# Reviewing substitutions in a nanobody against a PAS domain-containing protein

The target is a PAS domain-containing protein from Sphingobacteriaceae.

Target sequence: MNKLSLSEPPTRPRGGIRWKPIGDSGSLDVDPRLMILDIDYTAAKLLNCDQRSVRGYNVWDVLCASLPAYHHQVVNAAITNRERRVIRTRLSGTNVPVFLTVVPKSNGCMNIMVSRIS

Starting nanobody, numbered sequentially along the chain: DVQLVESGGGLVQPGGSLRLSCAASGRTISNYIMGWFRQAPGKEREFVVAISSVRPIFDAVSLEGRFTISRDNAKNTVYLQINSLRPEDTAVYYCASNRDPDVYSEEYLKNLKYWGQGTLVTVSS

Modelled complex:
């Protein structure tokens, strides 16, 4: 009964496996309410969004527009349930193959990376 | 139907390096994730590193990047380079694999389907 502040919720560490992408990747930082805190240039370019104007938007509203429907459920679940996942997918519209990496942080925030496969 | 055979284990001094090989047969590994695990005496098997068919690498954070995986699809073989060897790296090292999925989770990476019989690495002064 102690999730009323910015304090760390559980002491259990995140998973013990790190993903090491090869190639261009960008990232977004997401707050505990699932709102975008920041997005780097590469991620904004890959997701075809305005880097500055997406701050404060729900991250799923931005991602679902860029992801094929057959991966909507697994990505949305990873974000909402705070599950560490790496998803091999293709960006809608551009058909660029990417890895989407969801990394929950111990402070309640989340990092999401978008990495070109080729 | 994938058969995996590890080799290259042996006795090494602390601070040394060793390269393990895992030869696959029965199927080409071009669409397989390949990984290495280890089991020290009296301990549970632990994940070391894996490489997907499209090149991203997953490694155990606790191992501090001392373990490098590479694959050679033409030779149907995957390698593990172990650097800065420590006595606690003494273990049987296993190669493992499965067909590459769309979704990777820690649970998936720790529970691959096909396994070799292992090769012993002993680090002693």
């Amino acid at each position: 009964m102690n999730k009323l502040s910015l304090s760390e919720p559980p002491t259990r560490p995140r998973g013990g496996i790190r993903w090491k992408p090869i190639g261009d990747s960008g990232s977004l930082d997401v707050d505990p309410r699932l709102m975008i805190l920041d997005i780097d240039y590469t991620a904004a370019k890959l997701l075809n969004c305005d880097q500055r104007s997406v701050r404060g938007y729900n991250v799923w509203d931005v991602l679902c527009a860029s992801l094929p429907a057959y991966h909507h459920q697994v990505v949305n679940a990873a974000i909402t349930n705070r599950e560490r996942r790496v998803i091999r997918t293709r960006l809608s519209g551009t058909n660029v193959p990417v890895f989407l990496t969801v990394v929950p942080k111990s402070n309640g925030c989340m990092n999401i990376m978008v990495s070109r496969i080729s | 139907d994938v058969q995996l055979v590890e080799s290259g284990g042996g006795l090494v001094q602390p601070g040394g390096s060793l390269r393990l090989s895992c030869a696959a047969s029965g199927r080409t590994i071009s669409n397989y994730i390949m990984g290495w695990f280890r089991q020290a005496p009296g301990k549970e098997r632990e994940f070391v590193v894996a490489i997907s068919s499209v090149r991203p690498i997953f490694d155990a954070v606790s191992l501090e990047g001392r373990f490098t995986i590479s694959r050679d699809n033409a030779k149907n073989t995957v390698y593990l380079q172990i650097n800065s060897l420590r006595p606690e790296d003494t273990a049987v090292y296993y190669c493992a694999s499965n067909r590459d999925p769309d979704v990777y989770s820690e649970e998936y990476l720790k529970n691959l389907k096909y396994w070799g019989q292992g090769t012993l690495v002993t680090v002693s002064s």

All structures and binding outcomes here are computed predictions, not assay results.

## Step 1: Tyr104→Leu

Tyr104→Leu in the binder's CDR3 gives a much poorer predicted binder than the starting design, which remains the incumbent. Tyr104 makes a backbone hydrogen bond with target Val86 and packs against Val86 and Phe99. With leucine, the complex cannot be modelled reliably. Leucine is also hydrophobic, so the site probably needs the reach or flat face of the ring.

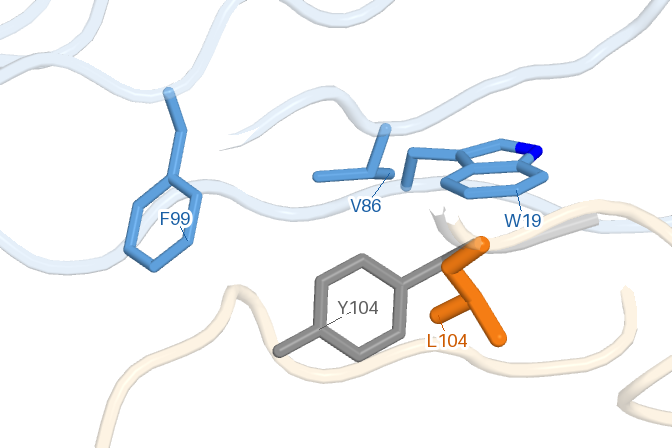
Tyr104→Leu beside target Trp19, Val86 and Phe99, with the old side chain gray, the new one orange and target residues blue. In every panel, a dashed line is a polar contact in that particular model; the description keeps to bonds found in a majority of the models.

## Step 2: Val54→Ser + Lys110→Arg

With Val54→Ser in CDR2 and Lys110→Arg in CDR3, the design is a better predicted binder and becomes the incumbent. Val54 rests on target Phe99 and Ile117; serine keeps the Phe99 contact and hydrogen-bonds to target Arg88. Lys110 only grazes target Ile17, whereas arginine lies against it and hydrogen-bonds to the target's Gly15 backbone. Either substitution, or both, could account for the gain.

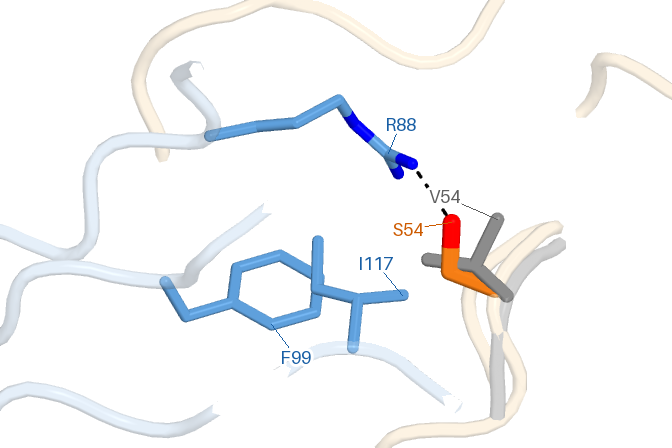
Val54→Ser with target Arg88, Phe99 and Ile117.

## Step 3: Leu109→Pro

A much poorer predicted binder results from Leu109→Pro in CDR3, so leucine stays. Leu109 makes a hydrophobic contact with target Ile17, and the proline variant has no dependable binding pose. Proline has less reach, restricts the backbone and lacks an amide hydrogen, so it may both remove the contact and distort the loop.

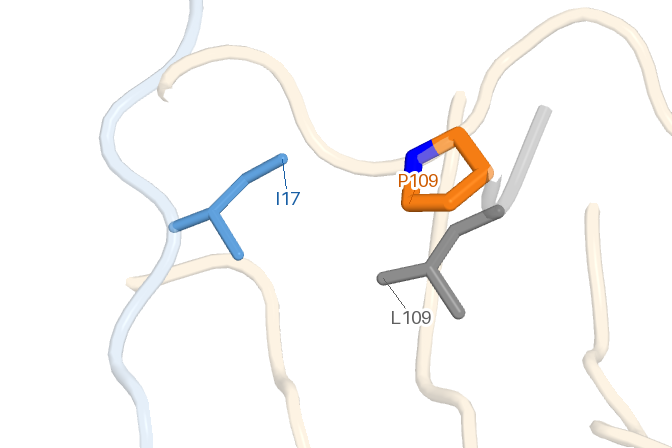
Leu109→Pro next to target Ile17.

## Step 4: Ser52→His

Ser52→His in CDR2 makes the design a poorer predicted binder and is dropped. Ser52 scarcely reaches target Phe99. Histidine packs against it, but binder Ser54 and Tyr104 both lose that ring, and binder Val61 leaves target Gly16. The larger side chain appears to displace contacts worth more than the one it adds.

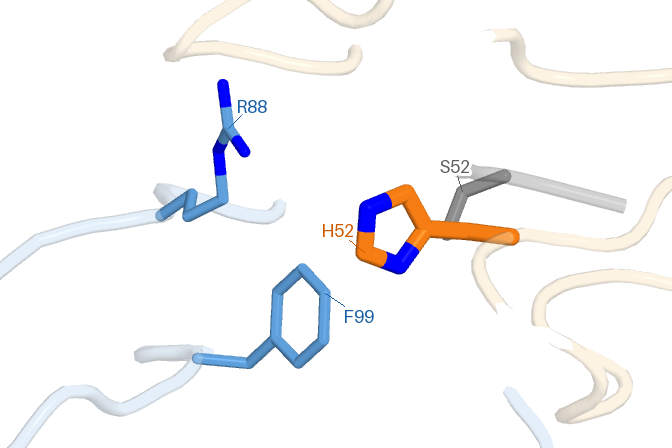
Ser52→His near target Arg88 and Phe99.

## Step 5: Val103→Thr

The incumbent stands against Val103→Thr in CDR3, a much poorer predicted binder. Val103 sits against target Val74 on a helix and Ile87 on a strand. Threonine has nearly the same shape, yet leaves the binding pose uncertain. Exchanging a methyl for a hydroxyl probably puts a polar group in a nonpolar niche with no partner for it.

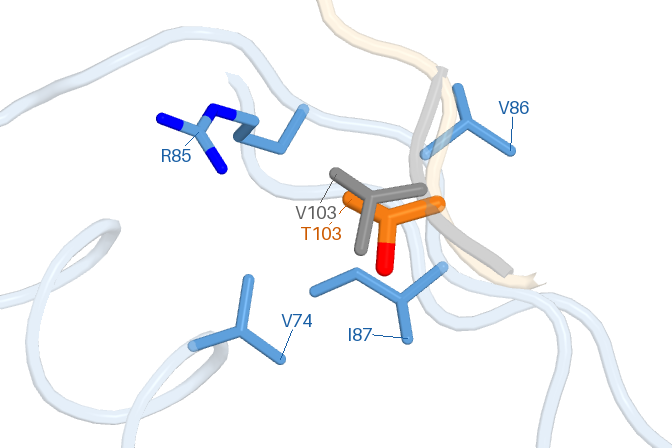
Val103→Thr among target Val74, Arg85, Val86 and Ile87.

## Step 6: Pro56→Ala

Pro56→Ala in CDR2 yields a much better predicted binder, the new incumbent. Alanine touches target Trp19 and Phe99 just as proline does, and binder Phe58 loses its contact with target Ile17. These contacts do not explain the gain. Releasing proline's backbone constraint may let CDR2 settle more comfortably along the target.

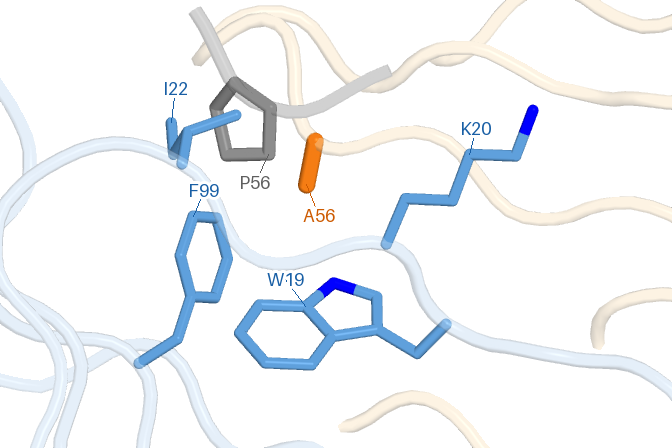
Pro56→Ala with target Trp19, Lys20, Ile22 and Phe99.

## Step 7: Ser105→Gly

The design carrying Ser105→Gly in CDR3 is a much poorer predicted binder and is set aside. Ser105 packs against target Arg85, while glycine only brushes Arg84 and Arg85. Binder Phe58 regains target Ile17, to no evident benefit. Besides removing a side chain, glycine may loosen the backbone right beside binder Tyr104's hydrogen bond to the target.

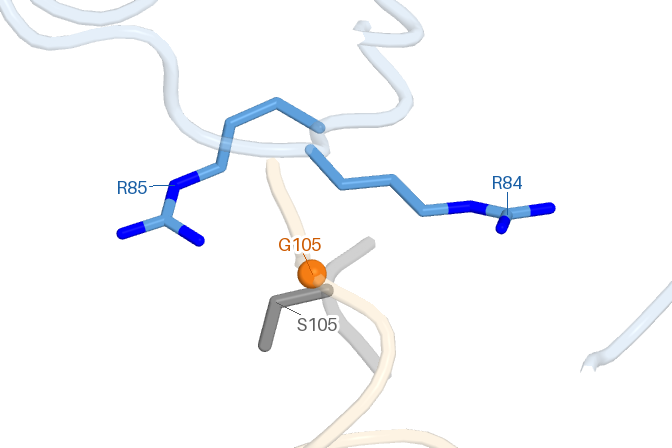
Ser105→Gly beside target Arg84 and Arg85.

## Step 8: Glu106→Phe

Glu106→Phe in CDR3 is a poorer predicted binder than the incumbent, so glutamate stays. Glu106 packs on target Ile17, and phenylalanine extends that contact to Gly16 and Arg84. Binder Phe58 also reaches target Ile17, while binder Ser54 loses target Ile117. Broader packing apparently does not repay the loss of a negative charge near the target's Arg84.

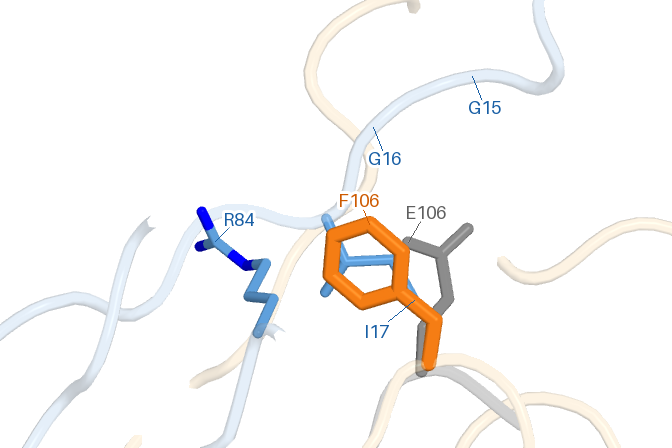
Glu106→Phe with target Gly15, Gly16, Ile17 and Arg84.

## Step 9: Ser54→Phe

With Ser54→Phe in CDR2, the design is about as good a predicted binder as the incumbent, which is kept. In the incumbent, Ser54 touches target Phe99 and Ile117. Phenylalanine keeps both and adds Arg88, but binder Pro101 loses its backbone hydrogen bond to that arginine. The changes may cancel, and the position seems tolerant of size.

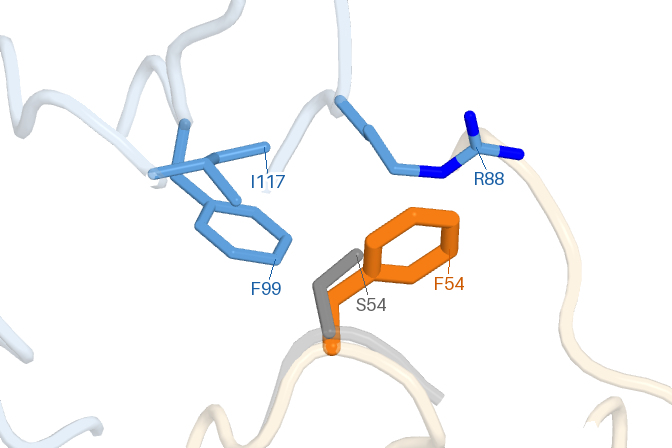
Ser54→Phe against target Arg88, Phe99 and Ile117.

## Step 10: Glu106→Asp

Glu106→Asp produces a better predicted binder and is carried forward. Where glutamate only packs on target Ile17, aspartate also contacts and hydrogen-bonds to Trp19 and forms a salt bridge with Arg84. Binder Leu109 gains target Trp19, while binder Phe58 loses target Val86. The charge is unchanged, so the shorter side chain probably positions the carboxylate better.

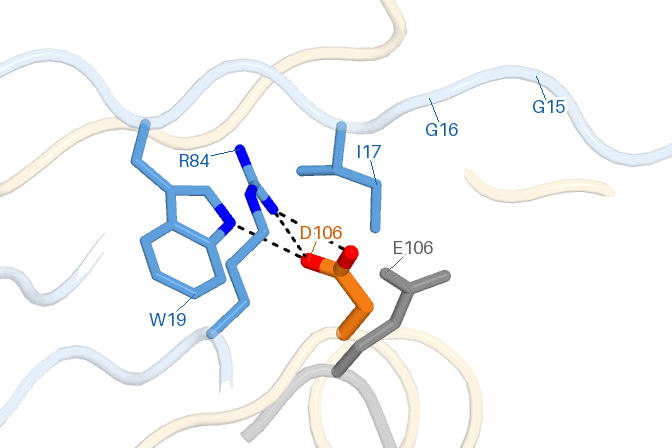
Glu106→Asp with target Gly15, Gly16, Ile17, Trp19 and Arg84.

## Step 11: Asp106→Trp

Asp106→Trp leaves a much poorer predicted binder, and aspartate is retained. Tryptophan packs on target Ile17, Arg84 and Val86 and hydrogen-bonds to the Ile17 backbone, but gives up the salt bridge and the bond to Trp19. Binder Leu109 also loses target Trp19, although binder Ala56 gains it and Phe58 gains target Ile17. As with phenylalanine, a bulky neutral ring seems ill suited to this site.

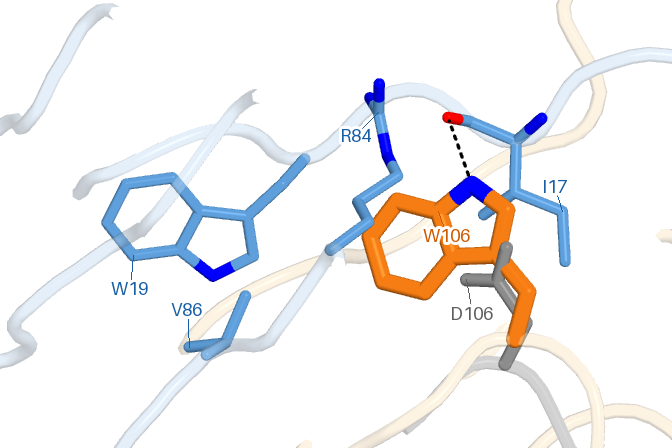
Asp106→Trp among target Ile17, Trp19, Arg84 and Val86.

## Step 12: Asp59→Glu

Asp59→Glu in CDR2 is neither a better nor a poorer predicted binder, and the incumbent stays. Both acids make a backbone hydrogen bond with target Arg18 and salt bridges with Arg18 and Lys20. Glutamate adds packing on Lys20, while binder Asp106 loses packing on target Trp19. The long, flexible basic side chains can presumably accommodate either length of acid.

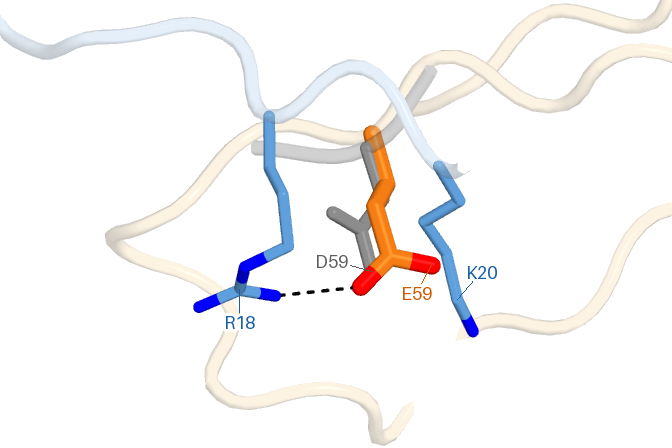
Asp59→Glu with target Arg18 and Lys20.

## Step 13: Phe58→Tyr

A poorer predicted binder comes from Phe58→Tyr in CDR2, which is not adopted. Both rings pack against target Trp19, and binder Asp102 trades packing on target Arg88 for a salt bridge with it. The contacts offer no clear reason for the decline, though the added hydroxyl may be awkward in largely nonpolar surroundings.

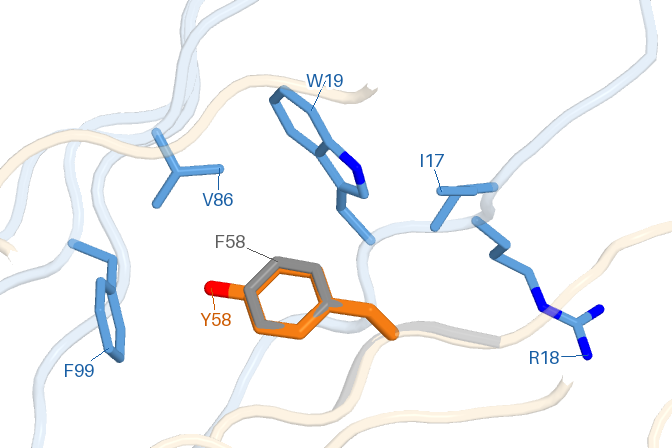
Phe58→Tyr near target Ile17, Arg18, Trp19, Val86 and Phe99.

## Step 14: Asp106→Thr + Leu109→Tyr

Together, Asp106→Thr and Leu109→Tyr in CDR3 make a much poorer predicted binder, and neither is kept. Threonine merely packs on target Arg84, without aspartate's polar bonds. Tyrosine keeps target Ile17 but exchanges Trp19 for Pro10, Arg12 and Pro13. Binder Arg110 loses target Gly15 and Ile17, and binder Tyr104 loses target Phe99, despite new contacts from binder Phe47, Ala56 and Phe58. The interface rearranges, and the blame cannot be assigned to one substitution.

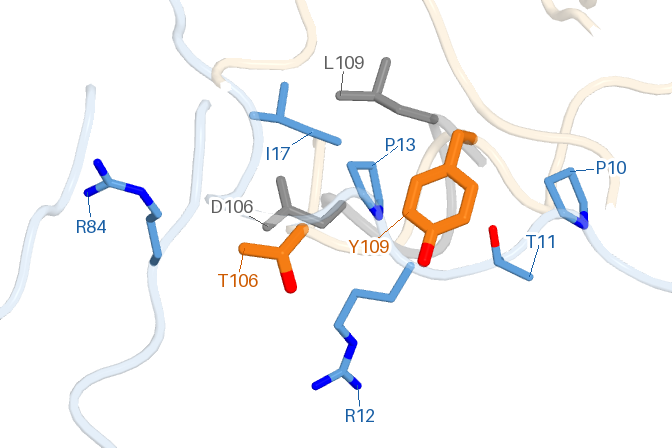
Asp106→Thr + Leu109→Tyr, with the old binder laid onto the new pose, near target Pro10 to Pro13, Ile17 and Arg84.

## Step 15: Arg110→Pro

Arg110→Pro in CDR3 is discarded as a much poorer predicted binder. Despite lying near the like charge of target Arg14, Arg110 packs on Arg14 and Ile17 and hydrogen-bonds to the Gly15 backbone. Proline only skims target Pro10, Thr11 and Arg12. Binder Phe47 and Ala60 pick up target Pro13, but binder Asp106 loses target Ile17 and Trp19, suggesting that the disturbance spreads along CDR3.

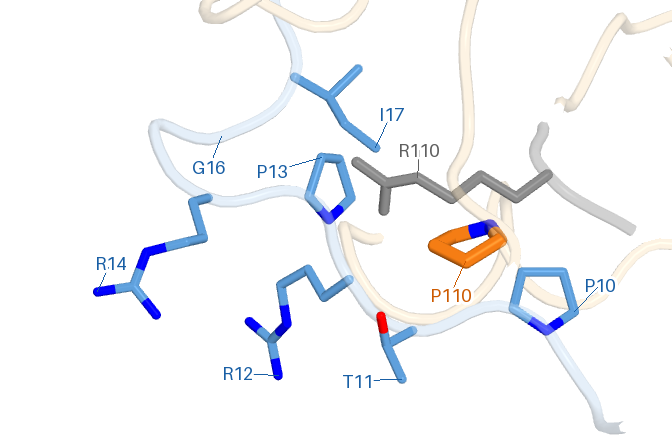
Arg110→Pro beside target Pro10 to Arg14, Gly16 and Ile17.

## Step 16: Ile57→Ala

Ile57→Ala in CDR2 gives a comparable predicted binder, so the incumbent is unchanged. Alanine loses isoleucine's packing on target Lys20 but preserves the backbone hydrogen bond, which is probably this position's main contribution. Binder Ala56 gains target Trp19 and binder Phe58 gains target Ile17. Binder Asp106 and Leu109 both lose target Trp19, so those contacts may be replaceable.

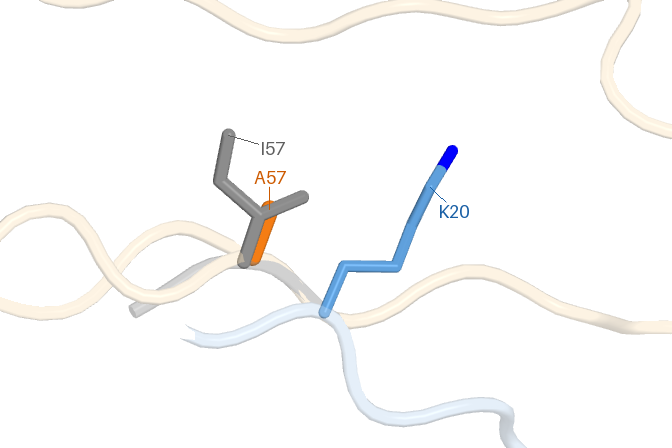
Ile57→Ala next to target Lys20.

## Step 17: Phe58→Leu

With Phe58→Leu, the design is a much poorer predicted binder, and phenylalanine stays. Leucine touches target Ile17 and Arg18 as well as Trp19, and binder Ala56 and Tyr104 also gain Trp19. However, binder Ser54 loses target Phe99, and binder Asp106 loses target Ile17 and its bond to Trp19. Taken with the tyrosine result, this suggests that a plain aromatic ring fits best.

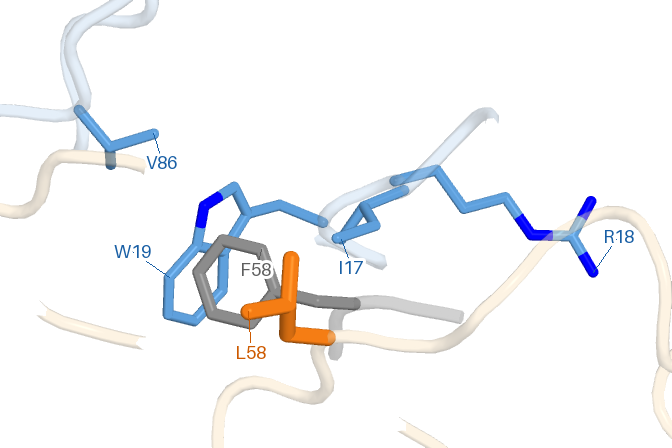
Phe58→Leu with target Ile17, Arg18, Trp19 and Val86.

## Val54→Ser + Pro56→Ala + Glu106→Asp + Lys110→Arg

The best design overall carries these substitutions from steps 2, 6 and 10. It is a much better predicted binder than the starting nanobody, and its interface is modelled with confidence.

Final sequence: DVQLVESGGGLVQPGGSLRLSCAASGRTISNYIMGWFRQAPGKEREFVVAISSSRAIFDAVSLEGRFTISRDNAKNTVYLQINSLRPEDTAVYYCASNRDPDVYSDEYLRNLKYWGQGTLVTVSS

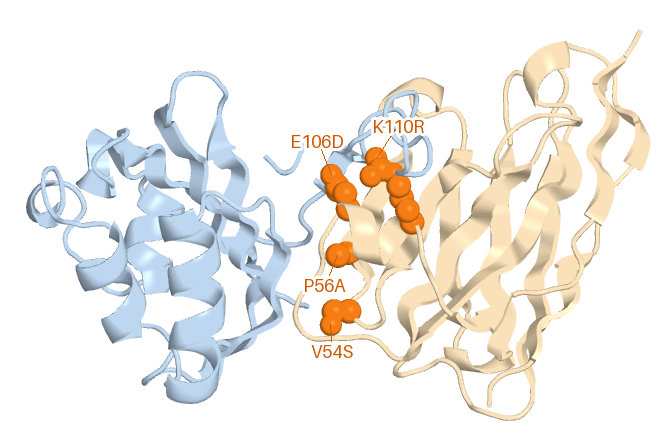
The final complex, with the target pale blue, the binder pale orange and side chains that differ from the start as orange spheres.

## What the predictions favor against this target

The predictions favor a binder that makes backbone hydrogen bonds along two target strands. Binder Ile57, Asp59 and framework Val61 pair with the stretch from target Gly16 to Lys20, while binder Pro101, Asp102 and Tyr104 bond to target Arg88 and Val86. Binder Asp102 also hydrogen-bonds to target His71.

The hydrophobic contacts appear selective. The favored binder residues are Phe58 against target Trp19, Val103 against target Val74 and Ile87, Tyr104 against target Val86 and Phe99, and Leu109 against target Ile17, which binder Phe47 also covers.

Acids suit the target's basic residues. Either aspartate or glutamate serves at binder position 59, facing target Arg18 and Lys20, while aspartate is preferred at binder position 106, facing target Arg84. Binder Arg110 reaches the target's Gly15 backbone, although its advantage over lysine is not isolated. Elsewhere on the binder, serine is favored at 52 and 105 and alanine at 56, while 54 and 57 tolerate changes in size.

The predictions disfavor proline at binder positions 56, 109 and 110, glycine at 105, added hydroxyls at 58 and 103, leucine in place of the rings at 58 and 104, and bulky rings at 52 and 106. Extra contacts alone are a poor guide, since several substitutions that add them displace neighboring contacts and give a poorer predicted binder.